# Variants of a minibinder against mouse single-stranded DNA cytosine deaminase

The target was single-stranded DNA cytosine deaminase from Mus musculus.

Target sequence: MDSLLMKQKKFLYHFKNVRWAKGRHETYLCYVVKRRDSATSCSLDFGHLRNKSGCHVELLFLRYISDWDLDPGRCYRVTWFTSWSPCYDCARHVAEFLRWNPNLSLRIFTARLYFCEDRKAEPEGLRRLHRAGVQIGIMTFKDYFYCWNTFVENRERTFKAWEGLHENSVRLTRQLRRILLPLYEVDDLRDAFRMLGF

Starting binder sequence: SAERREIQEEIMEVAEEISPEWRDIFKQIFENGGNLTQDQKEKVMALLALDPEVVESALLLNLDLVVEADKLGEPVSEQRKALVKRFLGQ

The predicted pose of the binder on its target:
Amino acid sequence: MDSLLMKQKKFLYHFKNVRWAKGRHETYLCYVVKRRDSATSCSLDFGHLRNKSGCHVELLFLRYISDWDLDPGRCYRVTWFTSWSPCYDCARHVAEFLRWNPNLSLRIFTARLYFCEDRKAEPEGLRRLHRAGVQIGIMTFKDYFYCWNTFVENRERTFKAWEGLHENSVRLTRQLRRILLPLYEVDDLRDAFRMLGF
Amino acid sequence: SAERREIQEEIMEVAEEISPEWRDIFKQIFENGGNLTQDQKEKVMALLALDPEVVESALLLNLDLVVEADKLGEPVSEQRKALVKRFLGQ
């Protein structure tokens, strides 16, 4: 766990949603933990993590939150902003953790979608998280703006979007939607294509 | 528009997961304004039997083209609008 704010250069390098992000092997995870009580919206904690020797950020966070001795009579909301979406194994562990901790809800906003060479595993991991009730989305300008002001040593500089931020976010959102939407019946797909002129 | 071209490229990439032949079919559709031979229609519909997941992806992306056309002020039929609402929630 790092209690220090992230350097501007580090945040921009790891969170830019550019198409050519090969070589960015580390994943950064920015988190906010809040209690869902209607009386207050103040965060209980916020910070960032990065991969460490043999352990992915998702699992490091699970270990961290496990130490909190969360009150089972209260509901908590965790928000993640990640530089890469989780790999299959991490997605599976996170989904299992949430099953055992129903008083904790999770939403994930990711800069980029991660796929290993077996491109089928990570989509199944994301579907598993979705079925477990996790809200999954692609970071938009609003999310980058929030992260800049919350987790970055910004020296009072205003967040400035990079070229292609919005367009890449929209493209990634279409890709994520295709992964998460349920499989429709063949007859419904056939009818829809016919109405499109096929 | 740049967004329309991006979506069209995504459709061709999805189709290529089956074969380069499927990519070429969609390329011809986009270049010829959607005029398909009966043979091309049959080939597209044969995807339904082979890989429903790829077909669903192609459908959703084609509906993204409808949304883009509507944003650009192009005429969009009520049937196409209904499909967008049904599958994209818009």

All structures and binding outcomes here were computed rather than measured.

## L59F

Binder L59, in helix 4, lay against target A192 and F193. The L59F design was predicted to bind probably less well, and the starting sequence remained the working design. The ring also reached target L189, but binder E56 lost its hydrogen bond to target Y184, and binder E10 its salt bridge to target R178. The extra bulk may have shifted the interface.

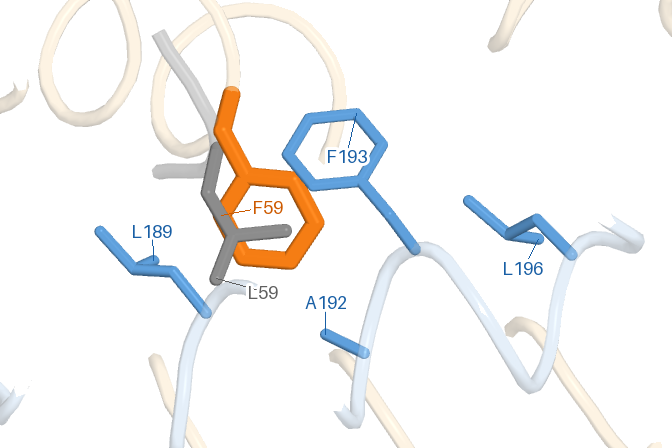
L59F, with the old side chain in gray, the new in orange, and target L189, A192, F193 and L196 in blue. In every panel, a dashed line is a polar contact in that particular model; the text follows the consensus of the predictions, so the two can differ.

## K71A

Binder K71, in helix 4, had no consistent contact with the target. With K71A, predicted affinity fell sharply, and the edit was dropped. The complex could not be modelled reliably, so contacts did not explain the loss.

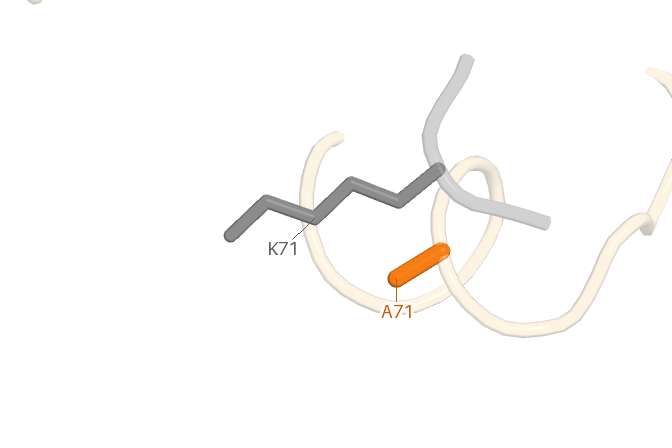
K71A, with no target residue near enough to be drawn.

## E56Q

Binder E56, in helix 4, touched target L183, Y184 and L189 and hydrogen-bonded to the Y184 backbone. E56Q greatly improved predicted binding and entered the working design. Glutamine kept those contacts and added a hydrogen bond to the backbone of target P182, while binder N62 met target F198. An amide can both donate and accept hydrogen bonds, which probably suited this loop better than a charged carboxylate among hydrophobic side chains.

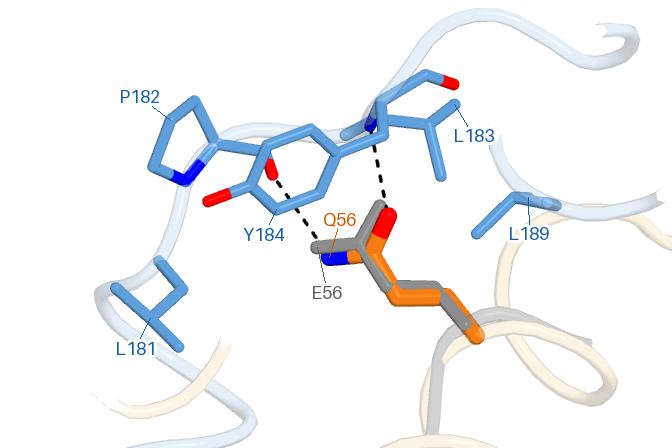
E56Q beside target L181, P182, L183, Y184 and L189.

## R80K

Binder R80, in helix 5, rested on target L196 and hydrogen-bonded to its backbone. If R80K was made, binding was expected to be comparable, and arginine stayed. Lysine still touched L196 but lacked the hydrogen bond, suggesting that this bond contributed little.

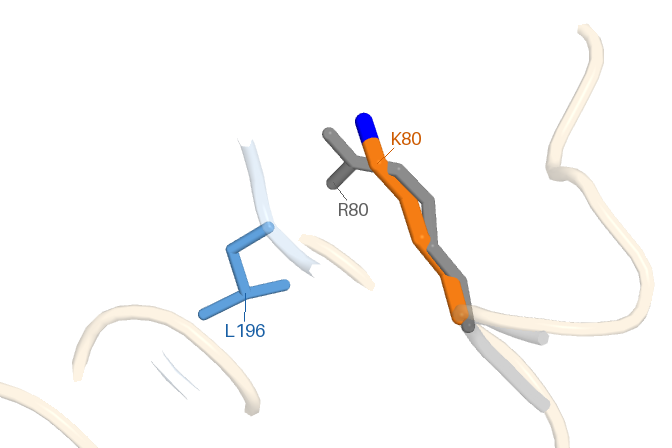
R80K beside target L196.

## Q56W

Binder Q56 hydrogen-bonded to the backbones of target P182 and Y184. The Q56W design was predicted to bind far worse and was set aside. Tryptophan retained the packing and bonded to the backbones of target L181 and P182, but no longer to Y184, and binder P52 lost contact with target L183. The indole, bulky and unable to replace the amide oxygen as an acceptor, probably fitted the loop poorly.

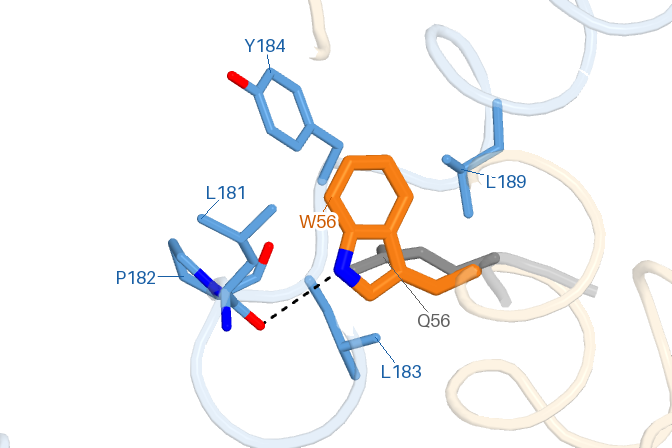
Q56W beside target L181, P182, L183, Y184 and L189.

## L88E

Binder L88, in helix 5, lay against target R177. With L88E, predicted affinity stayed about where it was, and leucine was retained. Glutamate only grazed target L181 and formed no salt bridge with R177, whereas binder L60 gained a backbone hydrogen bond with that arginine. The leucine contact therefore seemed dispensable.

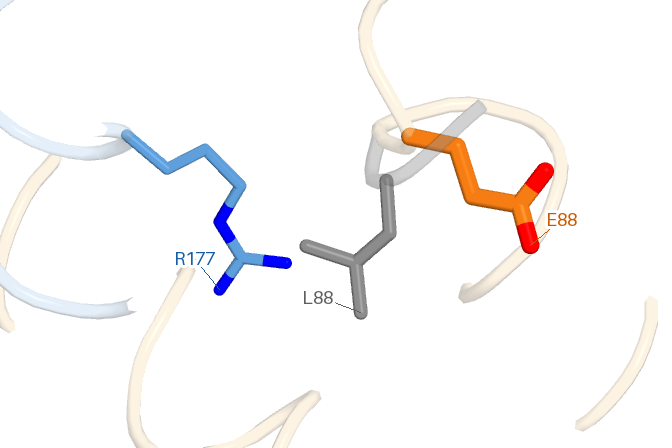
L88E beside target R177.

## L36K

Binder L36, in a loop, touched target F198. L36K slightly improved predicted binding and was carried forward. Lysine reached target G197 as well as F198, although binder N62 lost its F198 contact. A flexible, positive side chain may have suited the target's C-terminus, but no salt bridge appeared and the explanation remained tentative.

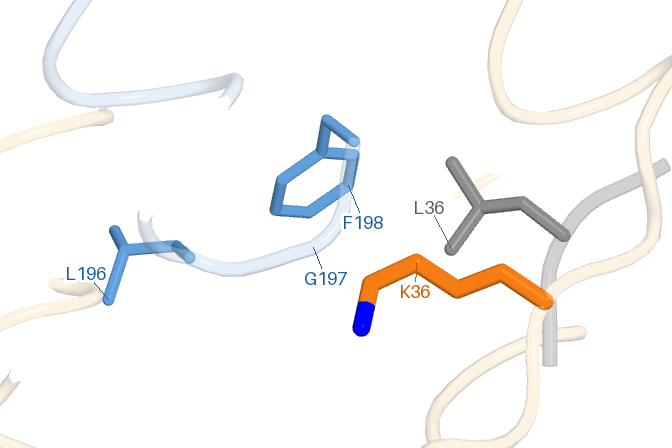
L36K beside target L196, G197 and F198.

## L48V and V55A

Binder L48, in helix 3, touched target R190 and F193, and binder V55, in helix 4, touched target L189 and F193. If L48V and V55A were made together, binding was expected to be slightly better, and both joined the working design. V48 contacted target V186, L189, R190 and F193, while A55 only brushed F193, which binder V44 now reached. Smaller side chains may have let the helices settle closer, though neither edit could be credited alone.

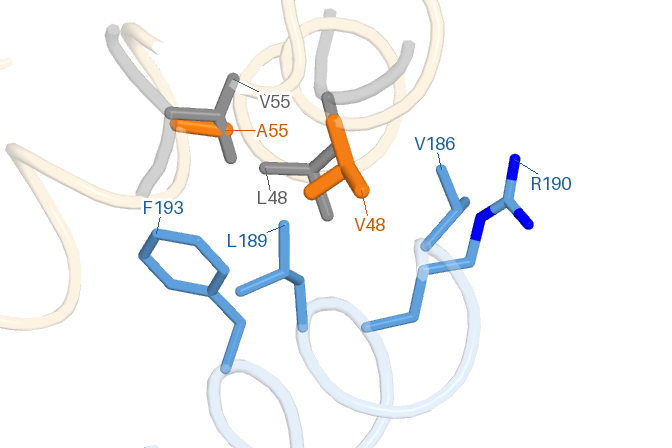
L48V and V55A beside target V186, L189, R190 and F193.

## K36I

In the binder loop, K36 lay against target G197 and F198. The K36I design was predicted to bind about equally well, so lysine stayed. Isoleucine touched only F198, suggesting that neither the positive charge nor the G197 contact mattered much.

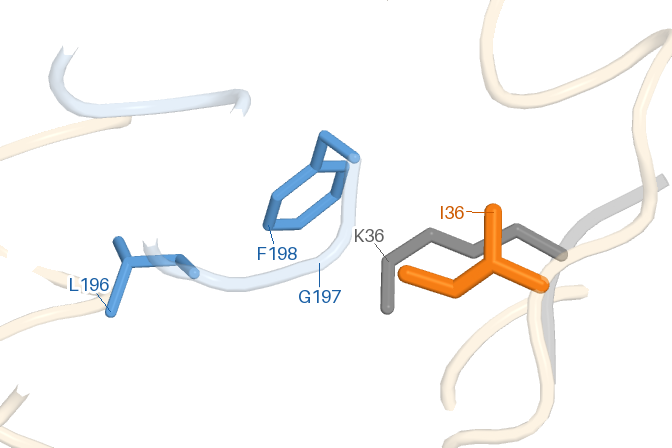
K36I beside target L196, G197 and F198.

## A58I

Binder A58, in helix 4, made marginal contact with target F193. With A58I, computed affinity hardly moved, and the edit was not kept. Isoleucine packed against F193, but other contacts disappeared, including that of binder L59 with target L189. The gain and losses may have cancelled.

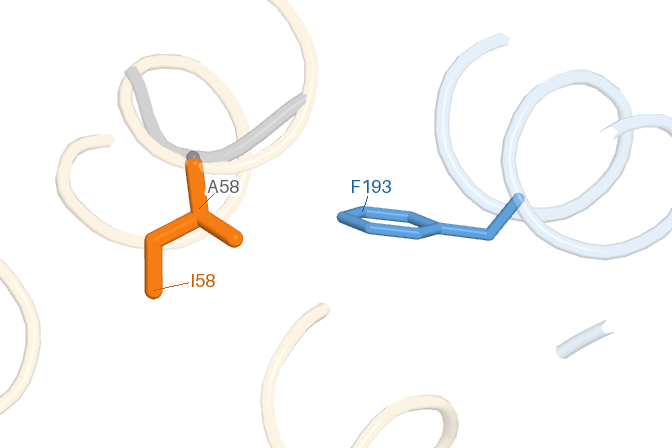
A58I beside target F193.

## L83Y

Binder L83, in helix 5, sat among target A192, M195 and L196. L83Y had little effect on predicted binding, and leucine remained. Tyrosine kept A192 and M195 but lost L196, while binder E17 gained a salt bridge with target R119. The site apparently tolerated a ring without benefiting from it.

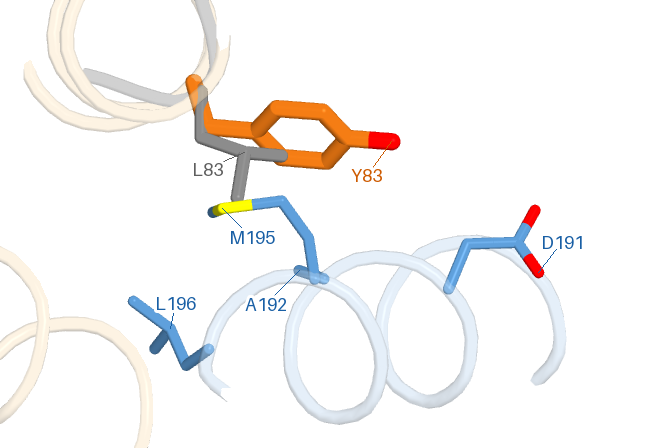
L83Y beside target D191, A192, M195 and L196.

## V14G and L63V

Binder V14, in helix 1, grazed target R178, and binder L63, in helix 4, rested on target L196. If V14G and L63V were combined, binding was expected to be far poorer, and neither was adopted. Neither new residue held a stable target contact, and binder E3 and E6 lost their salt bridges to target R174 and R19, respectively. Glycine may have destabilized helix 1, or valine may have been too short to reach L196; the effects could not be separated.

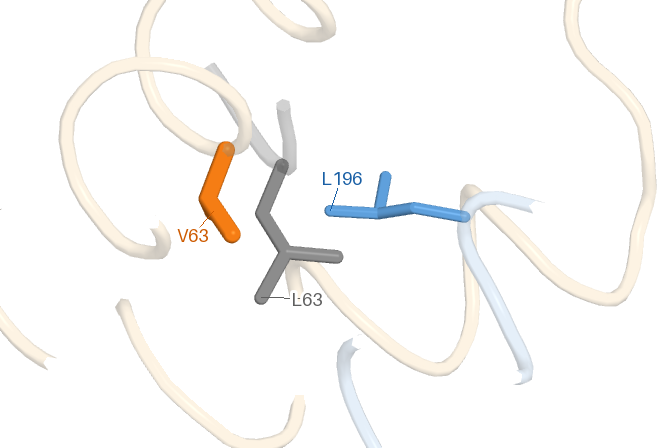
L63V beside target L196.

## E6Q and K36P

Binder E6, in helix 1, formed a salt bridge with target R19 and touched target R171, while binder K36 met target G197 and F198. The design with E6Q and K36P was predicted to bind about the same and was not carried forward. Q6 hydrogen-bonded to R19 and still touched R171, while P36 retained only F198. A neutral hydrogen bond may have substituted adequately for the charge pair.

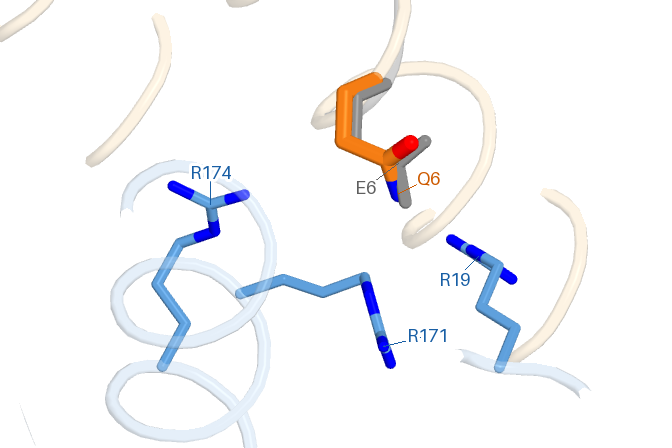
E6Q beside target R19, R171 and R174.

## E10W and M45N

Binder E10, in helix 1, formed salt bridges with target R174 and R178, and binder M45, in helix 3, touched target R190, F193, R194 and F198. With E10W and M45N, predicted affinity held roughly level, leaving the working design unchanged. W10 lay against target R171 and R174, and N45 hydrogen-bonded to R190. New packing of binder W22 against target F193, and of binder I25 and I29 against target F198, may have offset the lost contacts, which included the salt bridges of binder E3 and E6.

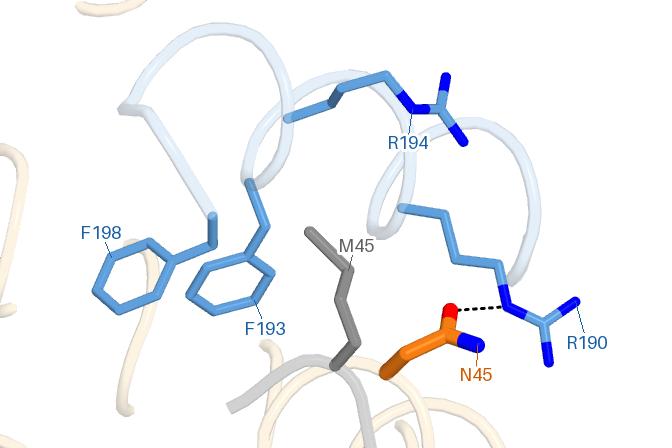
M45N beside target R190, F193, R194 and F198.

## R86K

Binder R86, in helix 5, formed a salt bridge with target D188. R86K left predicted binding essentially unchanged and was not adopted. Lysine preserved the bridge and added a backbone hydrogen bond with target Y184, so either positive side chain seemed adequate.

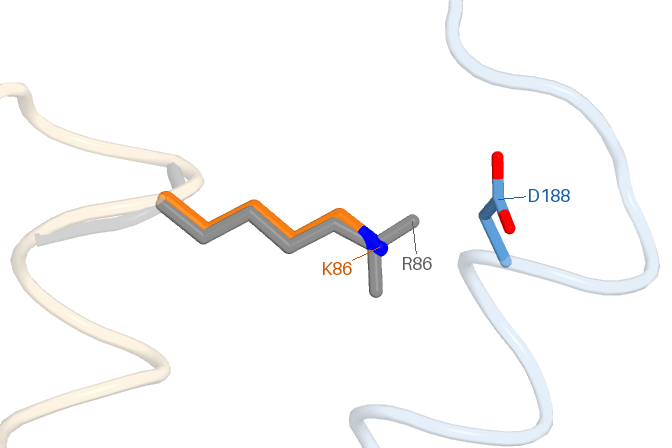
R86K beside target D188.

## The design with L36K, L48V, V55A and E56Q

The best design overall carried L36K, L48V, V55A and E56Q. It was predicted to bind far better than the starting design, with a confidently modelled interface.

Final binder sequence: SAERREIQEEIMEVAEEISPEWRDIFKQIFENGGNKTQDQKEKVMALVALDPEVAQSALLLNLDLVVEADKLGEPVSEQRKALVKRFLGQ

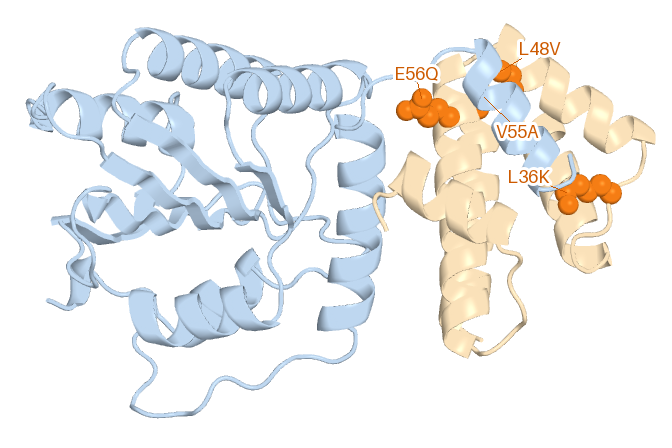
The final complex, with the target in pale blue, the binder in pale orange, and side chains that differ from the start as orange spheres.

The predictions favored a binder that covered the target's C-terminal region with hydrophobic side chains. Binder V44, M45, V48, L59, L63, L83 and F87 covered the surface around target L189, A192, F193, L196 and F198. Smaller residues at binder positions 48 and 55 were slightly favored as a pair, as was lysine over leucine at the otherwise tolerant position 36. Binder E3, E6, E10 and D64 paired with target arginines, although the helix 1 charges appeared replaceable, and arginine or lysine at binder position 86 served target D188.

The clearest predicted preference was for glutamine at binder position 56, where a neutral amide bonded to the backbones of target P182 and Y184. The predictions argued against glutamate or tryptophan there, against V14G combined with L63V, and against K71A, even though K71 made no consistent target contact. Added bulk brought no predicted gain at binder positions 58 and 83, and probably a loss at position 59.